# Nanobody mutations at the interface with a DUF4180 protein

A tyrosine at the end of a helix stood out in this site on a bacterial DUF4180 domain-containing protein. Around it lay a loop tryptophan, a second helix ending in small residues, and stretches of accessible backbone. Nothing was tested at the bench: all structures and effects on binding came from a model.

Target sequence: MTGSAQHIAGHSVYILDSDGPAIGSERDATDLISEAAGTDAQMIAIPTARLDPSFLDLSTRMAGLFVEKLQTYGWRLAFLGDISDHLNRSGALTDWVREVNKGRSPWFVADRSELSAKLEAEG

Starting nanobody (VHH): EVQLVESGGGQVETGGSLRLSCQASGSTLRFDQMAWFRQRPGKEREFVATIINPFDMITYGSSVKGRFTISRDNAKSTVYLQMNSLKPEDTAVYYCYARNALSASWGQGTQVTVSS

Here is the predicted structure of the unmutated complex.
Amino acid sequence: MTGSAQHIAGHSVYILDSDGPAIGSERDATDLISEAAGTDAQMIAIPTARLDPSFLDLSTRMAGLFVEKLQTYGWRLAFLGDISDHLNRSGALTDWVREVNKGRSPWFVADRSELSAKLEAEG
Amino acid sequence: EVQLVESGGGQVETGGSLRLSCQASGSTLRFDQMAWFRQRPGKEREFVATIINPFDMITYGSSVKGRFTISRDNAKSTVYLQMNSLKPEDTAVYYCYARNALSASWGQGTQVTVSS
């Protein structure tokens, strides 16, 4: 998989390309960690277009396991993109996204501009 | 405030070996990752090797795999890079890097020169 480290609001963020294979497994998380570790990034940003179609279906546990793997190795995680359709279909997902966005990771933001604003607001 | 200090650089002939050390000082913060990067003359900084806690996941840049070995001594807050079978292409300033989720630090660099 391909991406690049970019500076956003004073932070180095490894941003995955929007094109590429679907991402969602724990092996995908490990591969991503290996690639990000070759940069100076402290955060990994994943375009929602890259996610496995079932990733945000909480009953699959895909998102929870993926996020936990990144946390274990000390990376912060952001998802970039519009997930309105998923939120409209799931109150549980809506609640989870609201709660994680109050913390430090993961974050769900619409685009790079919103990510920048959220990093600036953090301090 | 964390400071990283590299040592062990110098001049060596092709085929030789060097061992770099990087000691973290100041704050005693736990790091999630310690790594080596290098900048060859006229090139962008590139990844060399990393070790990632808590399960010591190690990754190498393709140009050094099999020749370089990263290791650490947590009791001394030190990471090492054993460089064997050195080539002129390995000539660079080598930088130590360490991060956790909140902060990242770079060392000042140590010069490695491999002569023909």

Residues were numbered sequentially along each chain, without an antibody numbering scheme, which made the target's tyrosine Y73 and its tryptophan W75. Each round mutated the reference, meaning the best design so far, and mutations were carried forward only if they improved on it.

## Binder loops around target Y73 and W75

Round 1 made I52Y in the binder's CDR2, where isoleucine had rested against target A37, Y73 and W75. According to the prediction, I52Y made the binder far worse at holding the target. No reliable pose emerged, so the new contacts were unknown. The larger ring may not have fitted the space that isoleucine filled.

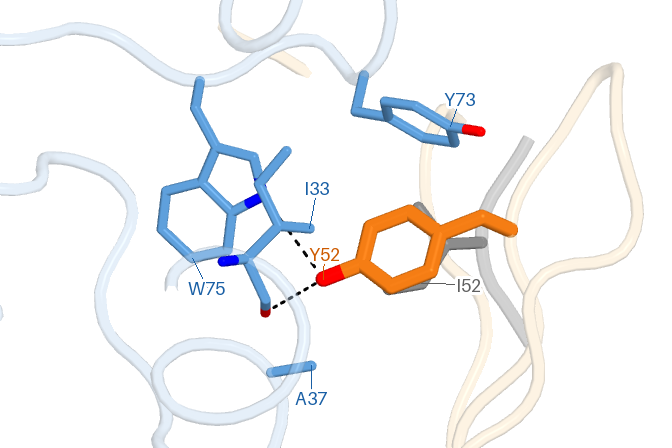
I52Y beside target I33, A37, Y73 and W75, with the old side chain gray, the new one orange and target residues blue. Throughout, dashed lines are the polar contacts of just the one model drawn; the text follows the consensus of the predictions, so the two can differ.

Round 2 made R99Y in CDR3. The arginine had lain against target Q42 and W75 and hydrogen-bonded to the backbone of Y73 and G74. Carrying R99Y, the binder was predicted to bind far worse than the reference. Its placement became uncertain, plausibly because tyrosine lacks arginine's flexibility and its ability to donate hydrogen bonds to several carbonyls at once.

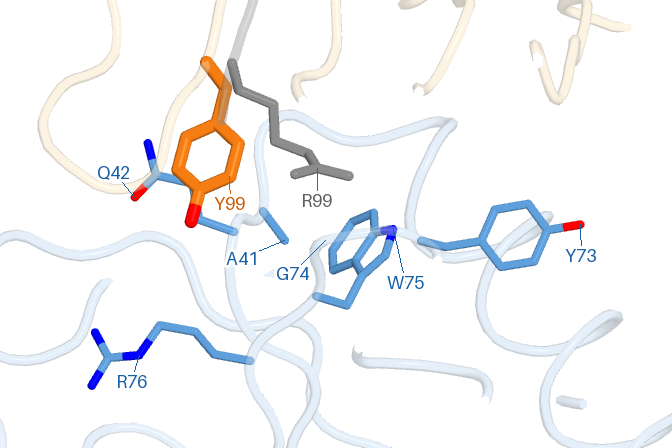
R99Y with target A41, Q42, Y73, G74, W75 and R76.

Round 3 combined I52Y/P54V in CDR2. Binder I52 had touched target A37, Y73 and W75, and P54 had touched target T72 and Y73. With I52Y/P54V, this binder was expected to grip the target worse. Y52 met target I33, A37 and Y73 and hydrogen-bonded to W75, while V54 kept only T72. Binder Q33 lost target W75, and binder N100 lost its bond to Q42, suggesting a disturbance beyond CDR2.

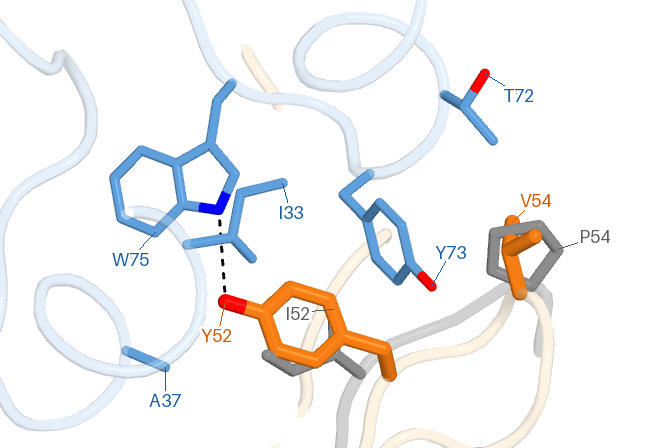
I52Y/P54V with target I33, A37, T72, Y73 and W75.

Round 4 made Q33L in CDR1, where glutamine had contacted target A37 and W75 and hydrogen-bonded to the A37 backbone. In the model, Q33L made the binder much worse at holding the target. The complex had no dependable pose. Leucine is similar in size but has no amide, so the position probably needed a polar group.

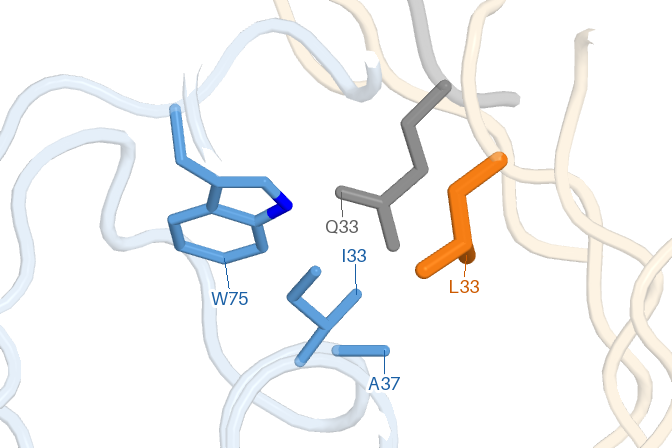
Q33L with target I33, A37 and W75.

Round 5 made D32F next door, replacing an aspartate that had touched target G74. Carrying D32F, the binder was predicted to bind better than the reference, and it became the new reference. The ring lay against both Y73 and G74 of the target. That added nonpolar contact apparently outweighed the loss of backbone hydrogen bonds from binder N100 and S103 to target Q42.

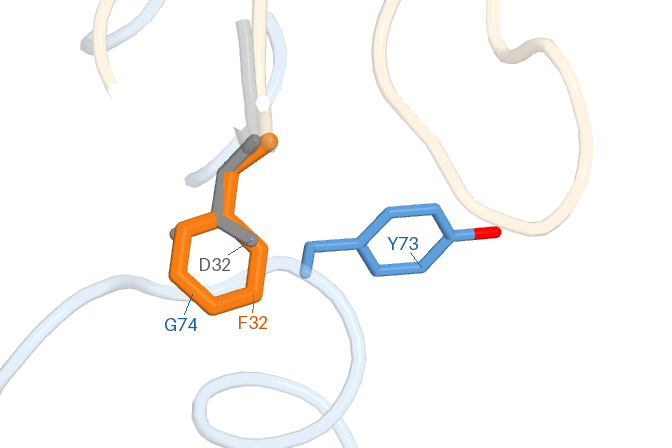
D32F with target Y73 and G74.

Round 6 added I52Y to the D32F design, in which the isoleucine still touched target A37, Y73 and W75. With I52Y, this binder gripped the target worse in the prediction. Y52 contacted target I33, A37 and Y73 and hydrogen-bonded to W75 and the I33 backbone. However, binder Q33 came off W75 and binder P54 came off Y73, as though the ring had displaced its neighbors.

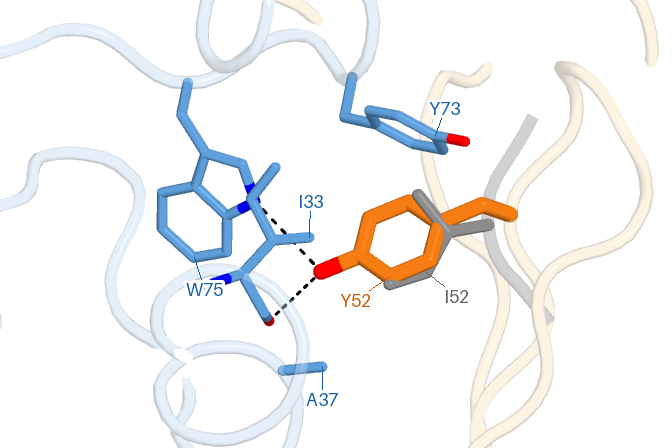
I52Y with target I33, A37, Y73 and W75.

Round 7 paired F32P/Y97H. Binder F32 had covered target Y73 and G74, while Y97 in CDR3 had leaned on target D40 and bonded to its backbone. According to the prediction, the pair made the binder far worse at holding the target. No trustworthy pose remained. Proline may have distorted CDR1, or histidine may have fallen short of D40, but the round could not separate these effects.

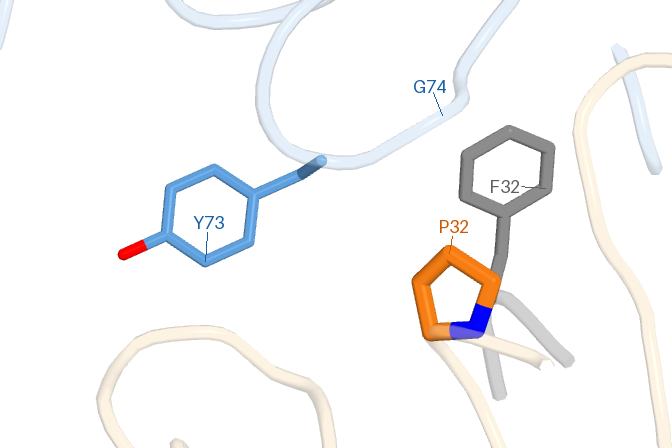
F32P with target Y73 and G74.

## CDR2 against the target helices

Round 8 made F55D, replacing a binder ring that had rested on target Y73. Carrying F55D, the binder was computed to bind better than the reference, and the mutation was kept alongside D32F. The aspartate still touched Y73 and now hydrogen-bonded to it. A carboxylate is a good acceptor for a tyrosine hydroxyl, which likely made it a better partner than a second ring.

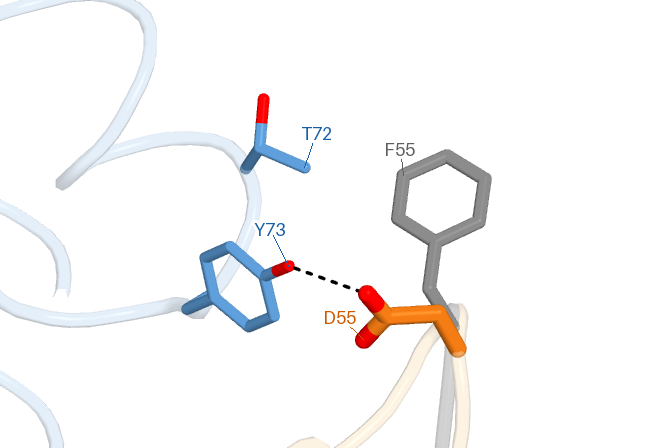
F55D with target T72 and Y73.

Round 9 put I52Y into this new reference, again replacing the isoleucine against target A37, Y73 and W75. With I52Y, this binder had a far worse predicted grip. Y52 bonded to target W75 and the I33 backbone, but binder P54 lost target T72 and Y73, and binder A104 lost target Q42. The new bonds seemed to come at the expense of the surrounding fit.

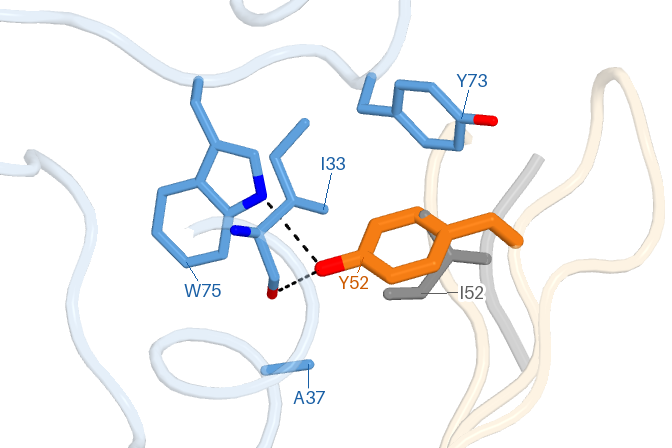
I52Y among target I33, A37, Y73 and W75.

Round 10 tested P54V alone, where the binder's proline had sat on target T72 and Y73. By the model's estimate, P54V made the binder worse at holding the target. Valine touched the same residues, but CDR1 changed: F32 left target Y73 and G74, and Q33 traded its bond to the target A37 backbone for bonds to W75 and the Y73 backbone. Proline's rigidity may have helped seat both loops.

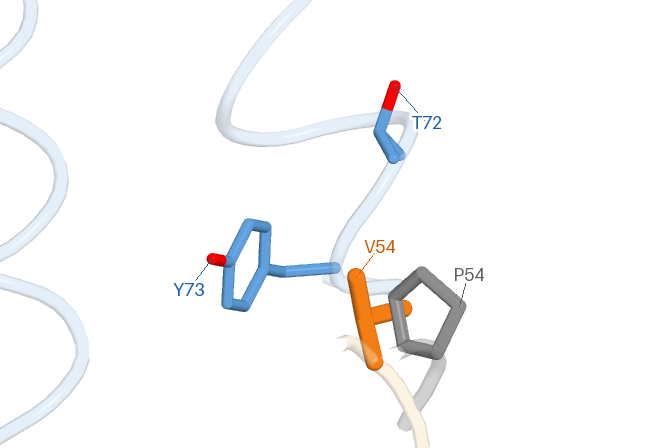
P54V with target T72 and Y73.

Round 11 made N53K at a binder position that had only grazed target T72 and Y73. Carrying N53K, the binder was expected to bind like the reference, so the mutation was dropped. Lysine stayed just as peripheral, which probably explained the tie. Elsewhere, binder L102 reached target R104, the L102 and S103 backbones bonded to target Q42, and binder I52 lost target A37.

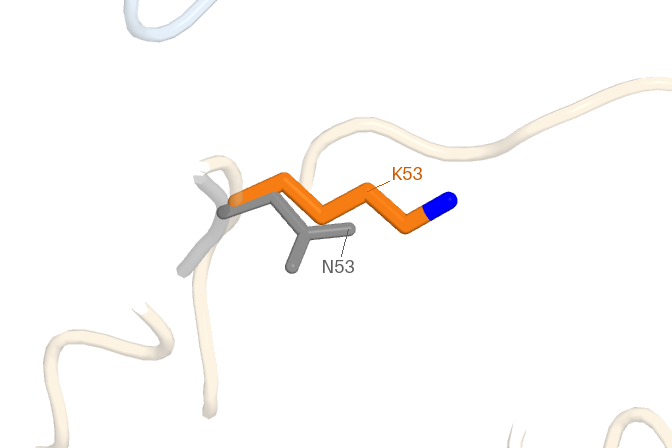
N53K, with no target residue near enough to be drawn.

## CDR1, CDR3 and the edges of the site

Round 12 combined Q33N/A101W. Binder Q33 had bonded to the target A37 backbone, while A101 in CDR3 had made no lasting contact. With Q33N/A101W, this binder was predicted to grip the target better, and both mutations joined the reference. W101 spread across target Q71, G74, R76, R104 and S105, and N33 touched target W75 and bonded to the Y73 backbone. Binder R99 gained bonds to the target backbone at A37 and T39, while binder F32 lost Y73 and G74 and I52 lost A37. A broad indole suits a patch lined with arginines, but neither mutation was tested alone, so the credit could not be divided.

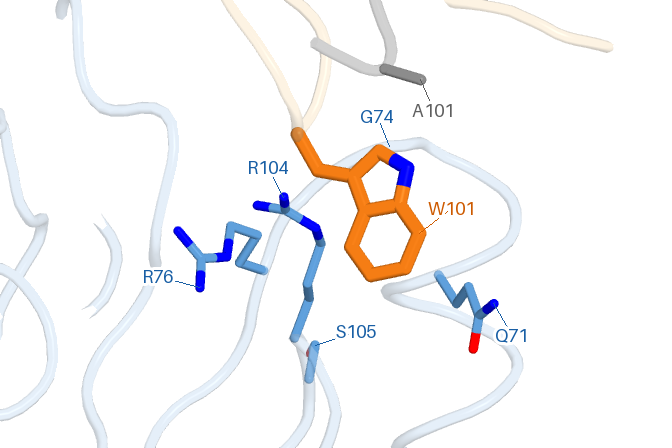
A101W with target Q71, G74, R76, R104 and S105, the old binder overlaid on the new pose.

Round 13 paired F31I/P54V. Binder F31 in CDR1 had no consistent partner, and P54 had touched target T72 and Y73. According to the prediction, the pair made the binder no better or worse at holding the target, and it was not kept. I31 stayed off the target, and V54 retained proline's contacts. The contacts did not explain why valine was tolerated here but not in round 10.

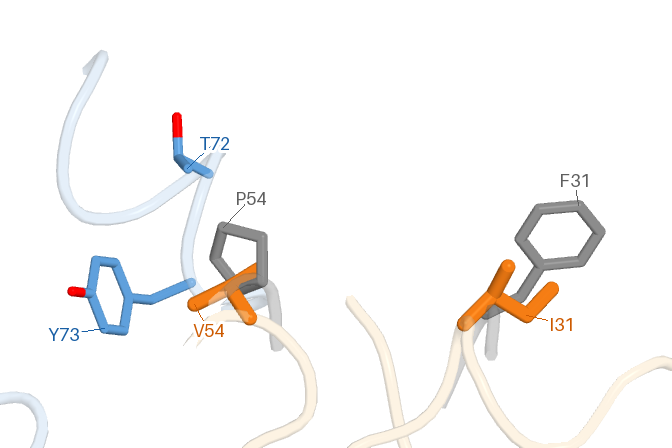
F31I/P54V with target T72 and Y73.

## The surface between target I33 and Y73

Round 14 combined I52Y/A104G. Binder I52 now rested on target Y73 and W75, and binder A104 on target Q42. Carrying both mutations, the binder was predicted to bind worse than the reference. Y52 also reached target I33 and bonded to its backbone, while G104 hardly met Q42. Binder N33 lost W75, and N100 lost its bond to Q42. Either the added bulk or the missing methyl group could have contributed.

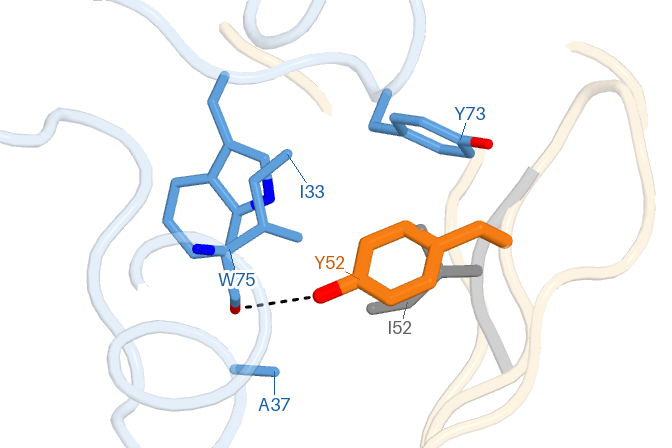
I52Y next to target I33, A37, Y73 and W75.

Round 15 made I52Y alone, replacing the same isoleucine on target Y73 and W75. With I52Y, this binder gripped the target far worse in the model. Y52 touched target I33, A37, Y73 and W75 and bonded to W75 and the I33 backbone, yet binder N33 lost W75 and binder M57 lost I33. Crowding again seemed the likeliest cause, however well connected the tyrosine itself looked.

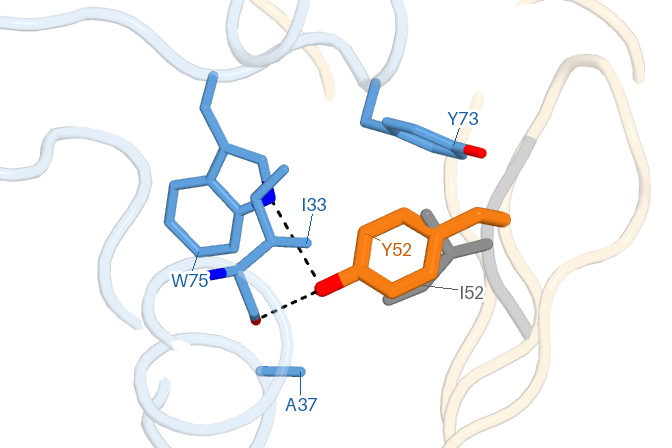
I52Y and target I33, A37, Y73 and W75.

Round 16 paired I52Y/M57F in CDR2, where isoleucine had touched target Y73 and W75 and methionine had spanned target I33 and Y73. The prediction was that the pair made the binder far worse at holding the target. Y52 contacted target I33 and Y73 and bonded to W75, F57 met target T30 and Y73, and binder N33 again lost W75. A second ring apparently did nothing to relieve the crowding.

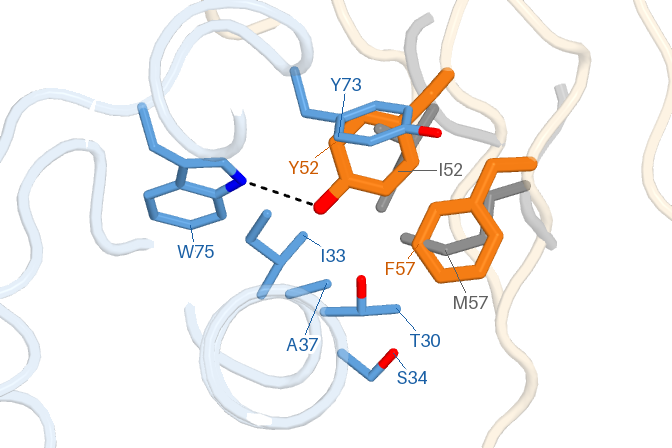
I52Y/M57F with target T30, I33, S34, A37, Y73 and W75.

## The whole interface

The best design was the one from round 12, carrying D32F/Q33N/F55D/A101W. It was predicted to bind far better than the starting nanobody, and its interface was modelled with confidence.

Final sequence: EVQLVESGGGQVETGGSLRLSCQASGSTLRFFNMAWFRQRPGKEREFVATIINPDDMITYGSSVKGRFTISRDNAKSTVYLQMNSLKPEDTAVYYCYARNWLSASWGQGTQVTVSS

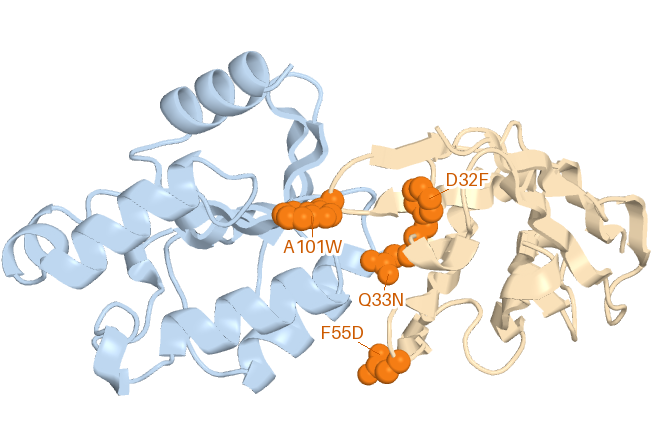
The final complex, with the target pale blue, the binder pale orange and the side chains that differ from the start as orange spheres.

The predictions favored a close but uncrowded fit around target Y73 and W75. In CDR2, that meant a compact hydrophobic I52, proline as the safer choice at 54, a hydrogen-bond acceptor such as aspartate at 55, and M57 bridging target I33 and Y73. Phenylalanine at binder position 32 helped when introduced, although its contacts did not persist.

They also favored hydrogen-bond donors facing the target's backbone: an amide at binder position 33, arginine at 99 and, less certainly, tyrosine at 97. Together with N33, they favored a large aromatic at binder position 101, over target R76 and R104. Framework F37 and F47 covered target A37 to T39, and binder N100, S103 and A104 held target Q42.

The clearest thing to avoid was tyrosine at binder position 52, which lowered predicted binding in every background despite the hydrogen bonds it could form. The predictions also disfavored Q33L, R99Y and the F32P/Y97H pair, each of which replaced a side chain bonded to the target's backbone.